Changing a minibinder against a general stress protein

The target is the general stress protein FMN-binding split barrel domain-containing protein from Pseudomonadota.

Target sequence: MSDIKKTFWEALDSSPNVMIGLSDDNNHHEPMRAQLDKDANGEFWFFTSKTNRIAKCGKATAQFSSKGHNVFACIRGHLIEETRQDVLDAHWSRQAESWFEKGKDDPELIMLRFELDDAEIWHVSPDLSGLLKLAVGKNVEPEEMGERETIRFR

Starting binder sequence: SDEDFDLEGIEEWSFEDLMQMFARARERLEELKNDPDASDDDIVRVMMRIAIVMAEIFEQMEEEEEENQ

Folding the sequences together gives this model.
Amino acid sequence: MSDIKKTFWEALDSSPNVMIGLSDDNNHHEPMRAQLDKDANGEFWFFTSKTNRIAKCGKATAQFSSKGHNVFACIRGHLIEETRQDVLDAHWSRQAESWFEKGKDDPELIMLRFELDDAEIWHVSPDLSGLLKLAVGKNVEPEEMGERETIRFR
Amino acid sequence: SDEDFDLEGIEEWSFEDLMQMFARARERLEELKNDPDASDDDIVRVMMRIAIVMAEIFEQMEEEEEENQ
């Protein structure tokens, strides 16, 4: 696994918050919390409602920003309904219960798998991440941005 | 610099306003990525603004989750 790919997965695991949306849905993206396996390298999951627009599944994009803003990723992939009960059980948590009052048997509950195809990743210095919160994007020079890479997962 | 992407007072914005800004910024990012004349600097500036909006969105989600516990 490349160093930037490892950096991405570690950053995502540390703060697994993404914006995600279907490519065919007018730039609609929603904030979701990703569920990851310990050795994630190609997929992660979401718990959501069957009425959520992304529950239709299909080609999707996601954006990720690490907690320190030192890793930013634009990800392309596919959403598919996850139907394996053992996968659902492995990722079910107290956090998931706070969102679904009826637990795993909630009739509105759906689990989605996001299969990553590729991503563009920016890996910036930690010093710059602090400036991001203070300066609303003015006068940040490209040489201070770190490294841009494209990675493939499939 | 894109003056249409003004984040002043973002800590006071509603969730709906944050989501609308995110959508505008993401649309702008896609335009720049498809523009052969766009610089990496232009793209990064929009990405940084998206990151700021995202941080605020997820902070509001965490606050709501704490209230529901």
């Amino acid at each position: 696994m490349s160093d930037i790919k490892k950096t991405f997965w570690e950053a995502l695991d540390s703060s697994p918050n993404v914006m995600i949306g279907l490519s065919d849905d007018n730039n609609h993206h929603e904030p979701m919390r990703a569920q990851l396996d310990k050795d994630a390298n190609g997929e992660f999951w979401f718990f959501t409602s069957k009425t959520n627009r992304i529950a239709k599944c299909g080609k999707a994009t996601a954006q990720f920003s690490s907690k320190g803003h030192n890793v930013f990723a634009c990800i392309r992939g596919h959403l598919i309904e996850e139907t394996r009960q053992d996968v659902l059980d492995a990722h079910w948590s107290r956090q998931a219960e706070s969102w679904f009052e009826k637990g795993k048997d909630d009739p509105e509950l759906i689990m989605l798998r996001f299969e990553l195809d590729d991503a563009e990743i920016w890996h910036v210095s930690p010093d710059l991440s602090g400036l991001l919160k203070l300066a609303v994007g003015k006068n940040v020079e490209p040489e201070e941005m770190g490294e841009r890479e494209t990675i493939r997962f499939r | 610099s894109d003056e249409d992407f003004d984040l002043e007072g973002i800590e006071e914005w509603s969730f709906e306003d944050l989501m609308q800004m995110f959508a505008r910024a993401r649309e702008r990012l896609e335009e720049l990525k498809n523009d052969p004349d766009a610089s990496d600097d232009d793209i990064v500036r929009v990405m940084m603004r998206i990151a700021i909006v995202m941080a605020e969105i997820f902070e509001q989600m965490e606050e709501e989750e704490e209230e529901n516990q």

All structures and binding effects described here are predicted by computation, not measured.

1. With F22I, L29V and F58D, would the binder be expected to hold the target more firmly? No, far less firmly. The binder's F58 rests against target N17, V18, M19 and P31, its F22 against target M19 and H29, and its L29 grazes C74. The mutant cannot be placed reliably. Burying a charge at 58 is a plausible cause, though no change is isolated. The starting binder remains the best design so far.

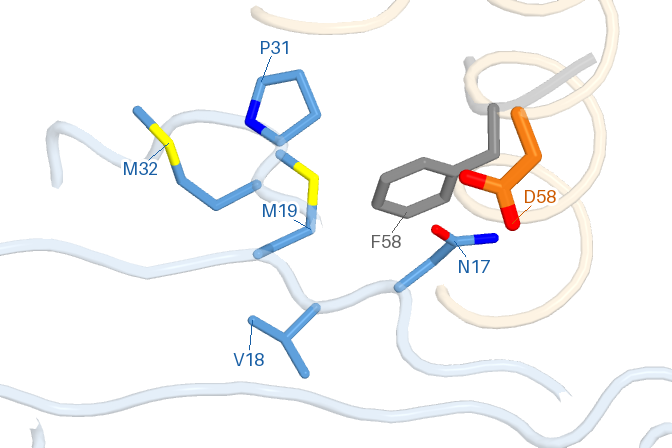
F58D overlaid on the earlier pose, with the old side chain gray, the new one orange and target N17, V18, M19 and P31 blue. Each close-up shows one of several predicted models, with close polar atoms joined by dashes; the discussion ignores those that don't recur across predictions.

2. If we swap in L7A, F15L and F58W, does the predicted hold differ? Yes, it is much weaker. Binder L7 sits in a loop without lasting target contact, while F15 in the first helix and F58 in the second both touch target P31. Reshaping both may spoil that fit, but there is no dependable structure to check.

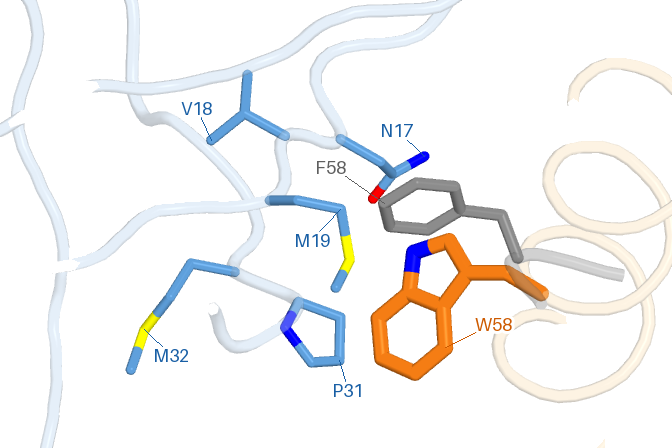
F58W beside target N17, V18, M19 and P31.

3. Do F22N, V44I and I57L strengthen predicted binding? No, it gets far weaker. Binder F22 and I57 both cover target M19, and V44 meets target W122 and M145. The mutant's position is uncertain. Replacing a ring with a small polar amide seems the harshest change, but the two conservative ones may contribute.

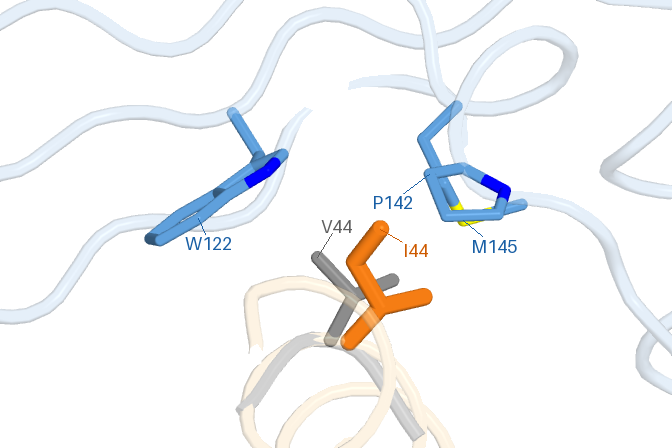
V44I overlaid on the earlier pose, near target W122, P142 and M145.

4. Does the mutant with F22I, A23S and E65R retain, exceed or fall short of the predicted binding of the best design so far? It falls far short. Binder E65 forms a salt bridge with target R33 and a hydrogen bond with W99; arginine makes neither and may repel R33. In the first helix, I22 loses target H29, and positions 23 and 26 lose their hydrogen bonds to target N27. Any of these losses could matter.

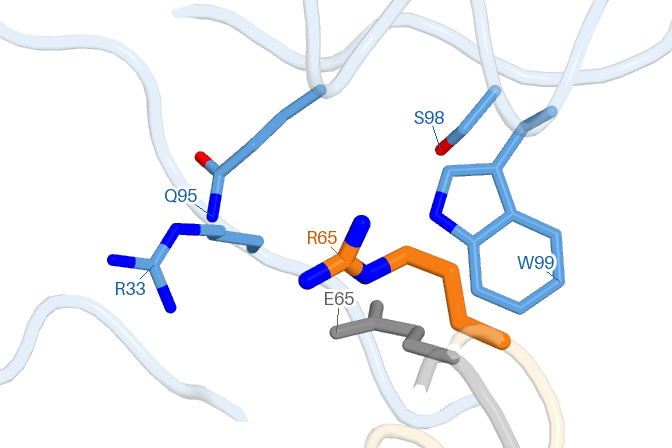
E65R among target R33, Q95, S98 and W99.

5. True or false: F58W alone is predicted to bind less tightly than the best design so far? True, by a wide margin. Tryptophan keeps target N17 and P31 but loses V18 and M19. Its larger ring apparently cannot settle into the hydrophobic patch that accepts phenylalanine.

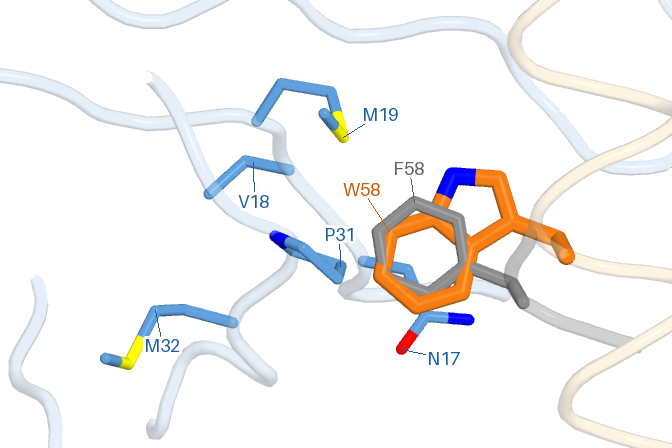
F58W with target N17, V18, M19 and P31.

6. Is F58K worth pursuing for binding? No, it is predicted to bind much worse. No reliable bound arrangement emerges. Lysine probably puts a charge against target V18, M19 and P31 while removing the flat ring that covers them.

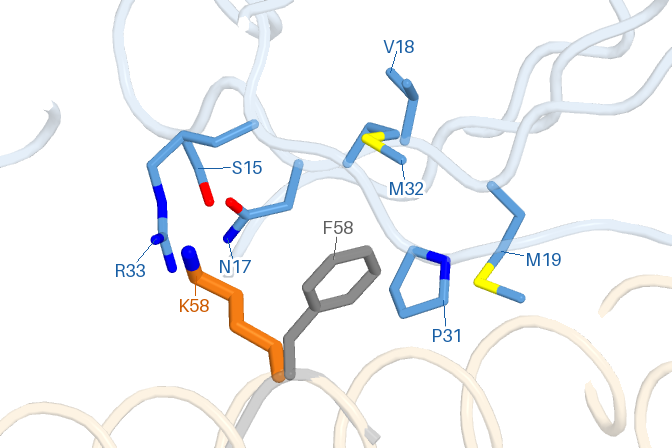
F58K overlaid on the earlier pose, near target V18, M19, P31 and R33.

7. Would V44F give the binder a firmer hold? No, the predicted hold is about the same. Phenylalanine keeps valine's contacts with target W122 and M145 and adds V124. This second-helix site seems to have spare room, but filling it brings no clear benefit, so the change is not kept.

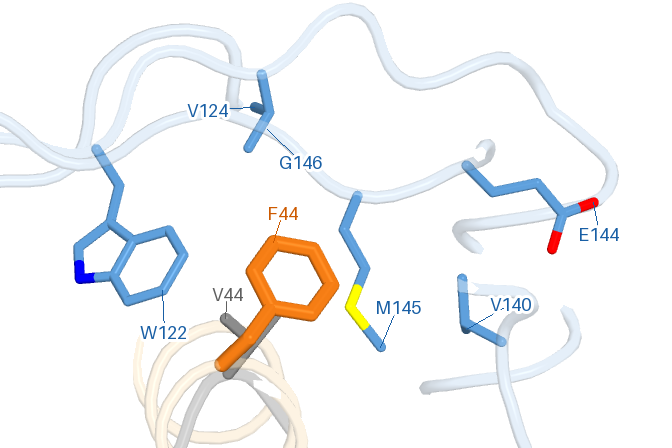
V44F beside target W122, V124 and M145.

8. With D40Y, F58Y and M61I swapped in, does the binder hold on any differently? Yes, its computed hold drops sharply. D40Y removes the charge that pairs with target R148, F58Y adds a hydroxyl at a largely nonpolar patch, and M61I puts a branched side chain by target P31. Without a trustworthy structure, the cause stays open.

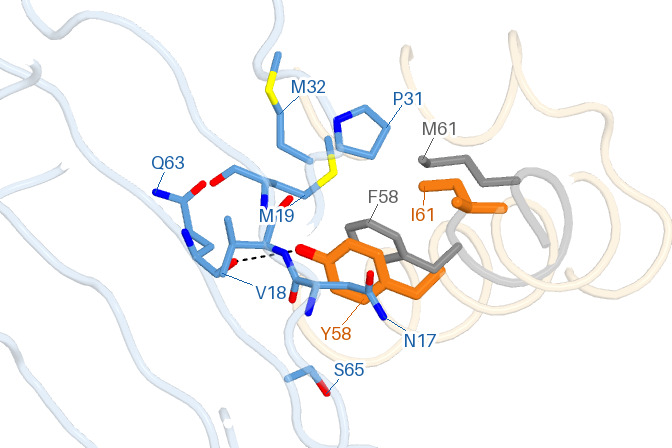
F58Y and M61I near target N17, V18, M19 and P31.

9. Does A51I strengthen binding? No, predicted binding gets much weaker. Binder A51, in the second helix, lies against target F72, and the mutant finds no convincing placement. The gap there is probably too tight for isoleucine.

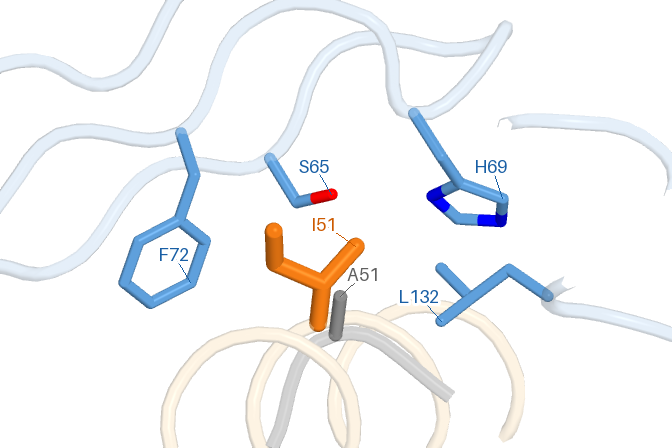
A51I overlaid on the earlier pose, near target S65, H69 and F72.

10. Does binder M19Y match, exceed or fall short of the best design so far? Its predicted binding falls short. Both side chains touch the target's own M19 and P31, so the contacts do not explain the drop. Flexible methionine may simply fit better than a rigid ring.

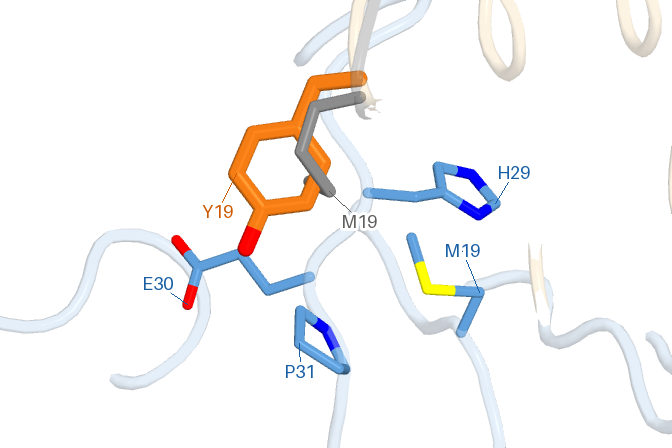
Binder M19Y beside target M19, H29 and P31.

11. True or false: M19Q, F22Y and F58Y together loosen predicted binding? True, and greatly. All three original binder residues touch target M19, and each replacement adds a polar group. That may suit this greasy surface poorly, although the mutant cannot be positioned with confidence.

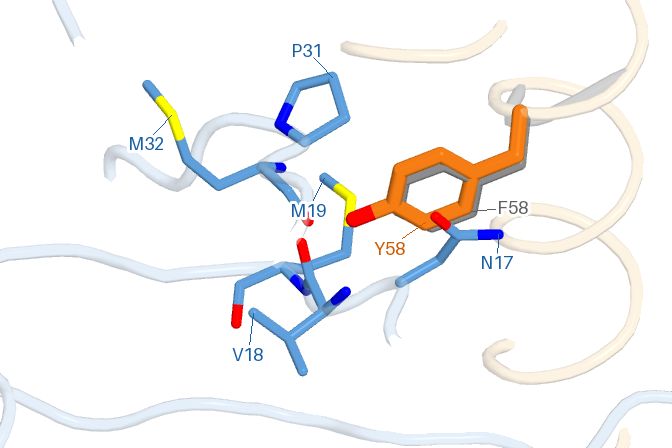
F58Y overlaid on the earlier pose, near target V18, M19 and P31.

12. Is the mutant with F15L, R26Y and I50Y worth pursuing? No, it is expected to bind far worse. L15 loses target P31, Y26 keeps target H29 but loses Q63 and the hydrogen bond to N27, and Y50 trades target F72 for Q63. Despite new contacts elsewhere, binder I43 and E65 stop packing against target W122 and W99 respectively, suggesting a shifted fit.

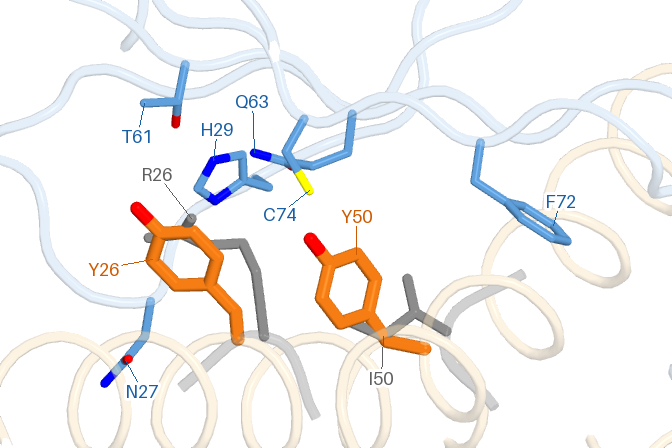
R26Y and I50Y among target N27, H29, Q63 and F72.

13. Would A55N make the binder hold on more firmly? Yes, the predicted hold is firmer. Alanine at this second-helix position only brushes target H69, whereas asparagine rests against it, and binder A51 now touches H69 too. The longer polar side chain seems to help through packing, since no new hydrogen bond appears. This mutant becomes the best design so far.

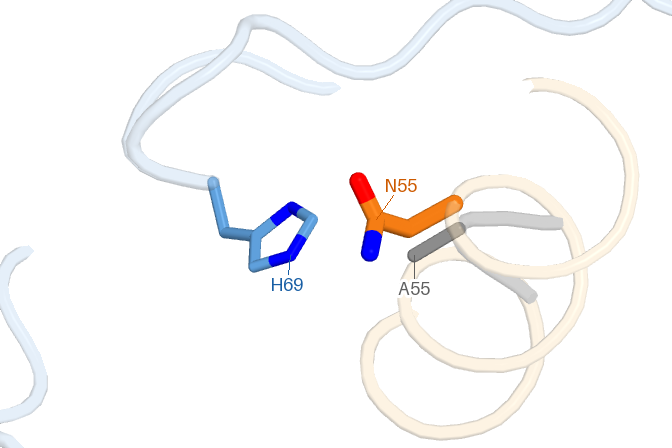
A55N beside target H69.

14. If we add E65Q, does the predicted hold differ? Yes, it weakens. Glutamine still touches target W99 but hydrogen-bonds to Q95 instead, and the salt bridge to R33 disappears. Binder N68 also lets go of target S98. Because glutamine is close to glutamate in size, the negative charge probably matters, and E65 stays.

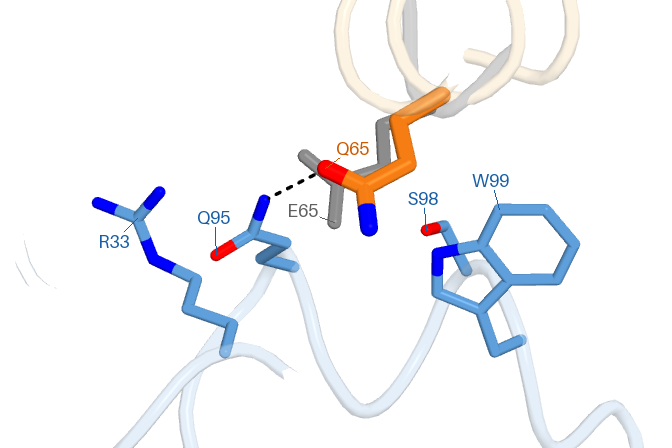
E65Q among target R33, Q95, S98 and W99.

15. Do R26H, A51S and M54T strengthen binding? Yes, predicted binding improves. Binder S51 hydrogen-bonds to target H69 and touches F72, apparently fitting where isoleucine does not. H26 keeps only target H29, and T54 only target M19. Binder F58 gains target M32 and R33, while F15 leaves P31. The new hydrogen bond may help, but no single change can take the credit. All three join A55N in the best design so far.

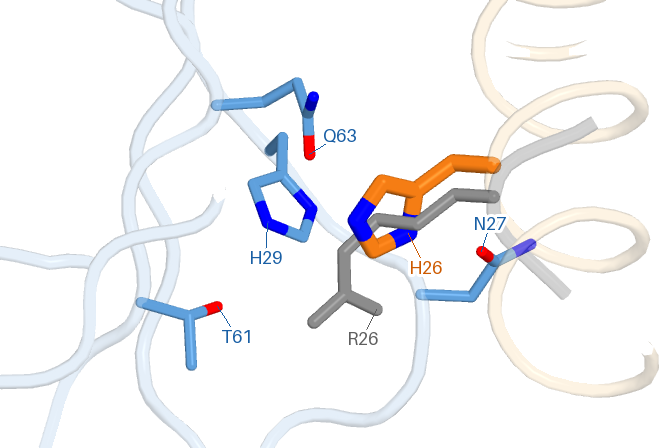
R26H near target N27, H29 and Q63.

16. Does adding D40E, M47R and M61W preserve, raise or lower predicted binding? It lowers it greatly. E40 gains a salt bridge to target R148, and R47, like methionine, lies against target F72 and W122, perhaps burying a charge. W61 leaves target W99 and reaches M32 and R33, which binder F58 loses, suggesting crowding. None of these changes is kept.

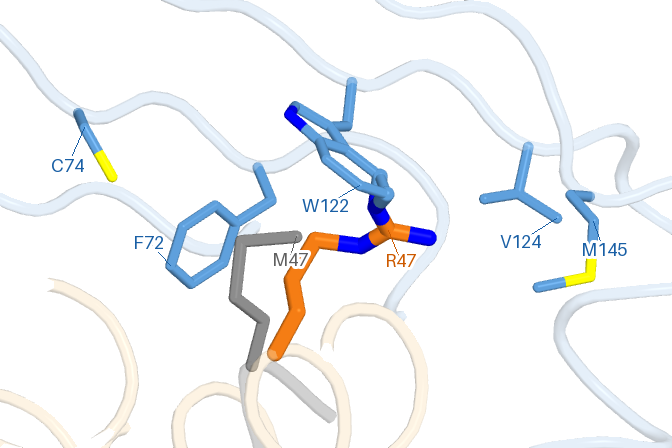
M47R beside target F72 and W122.

17. True or false: binder E27N binds less tightly than the best design so far? False; predicted binding is roughly equal. Glutamate only skims the target's N27, while the new asparagine hydrogen-bonds to it. An exposed bond may gain little over bonding to water, and other contacts come and go, so the change is left out.

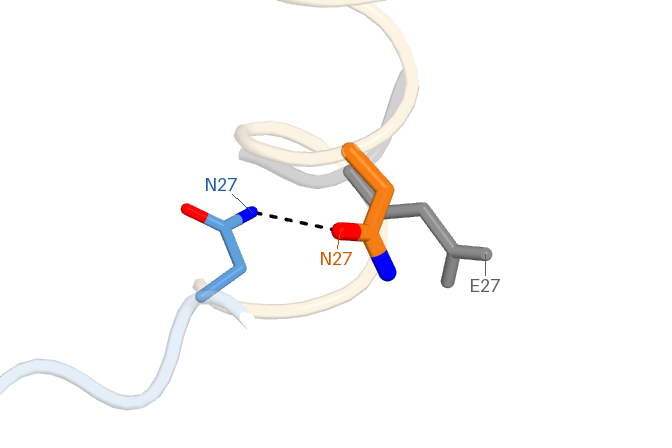
Binder E27N beside target N27.

The best design overall carries R26H, A51S, M54T and A55N, and is predicted to bind better than the start, with a confidently modelled interface.

Final sequence: SDEDFDLEGIEEWSFEDLMQMFARAHERLEELKNDPDASDDDIVRVMMRISIVTNEIFEQMEEEEEENQ

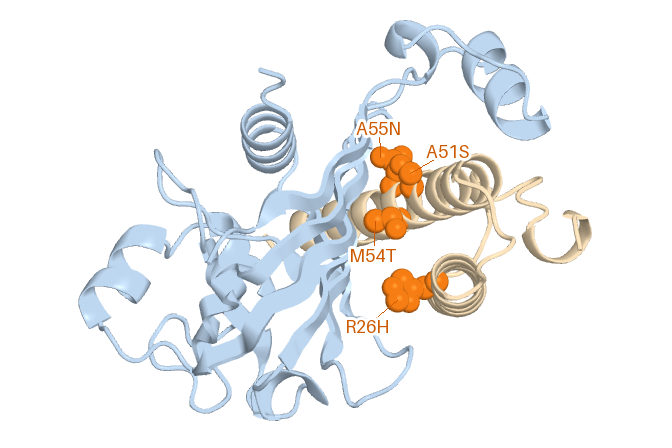
The final complex, with the target pale blue, the binder pale orange and the changed side chains as orange spheres.

The predictions favor a hydrophobic cluster over target M19 and P31, built from binder M19, F22, I57, F58 and M61. Single changes support phenylalanine at 58 and methionine at 19; evidence for the others comes from contacts and combined changes. Binder I43, V44, M47 and M48 cover a second patch at target F72 and W122, where position 44 tolerates a larger ring.

Around these patches, the predictions favor glutamate at 65, facing target R33 and W99, and asparagine at 55 against target H69. A small serine at 51 also meets H69, and is favored together with binder H26 and T54. Binder K33 pairs with target E120, though no mutant tests it. The predictions argue against charge or extra bulk at 58, isoleucine at 51, tyrosine at 19 and losing the negative charge at 65.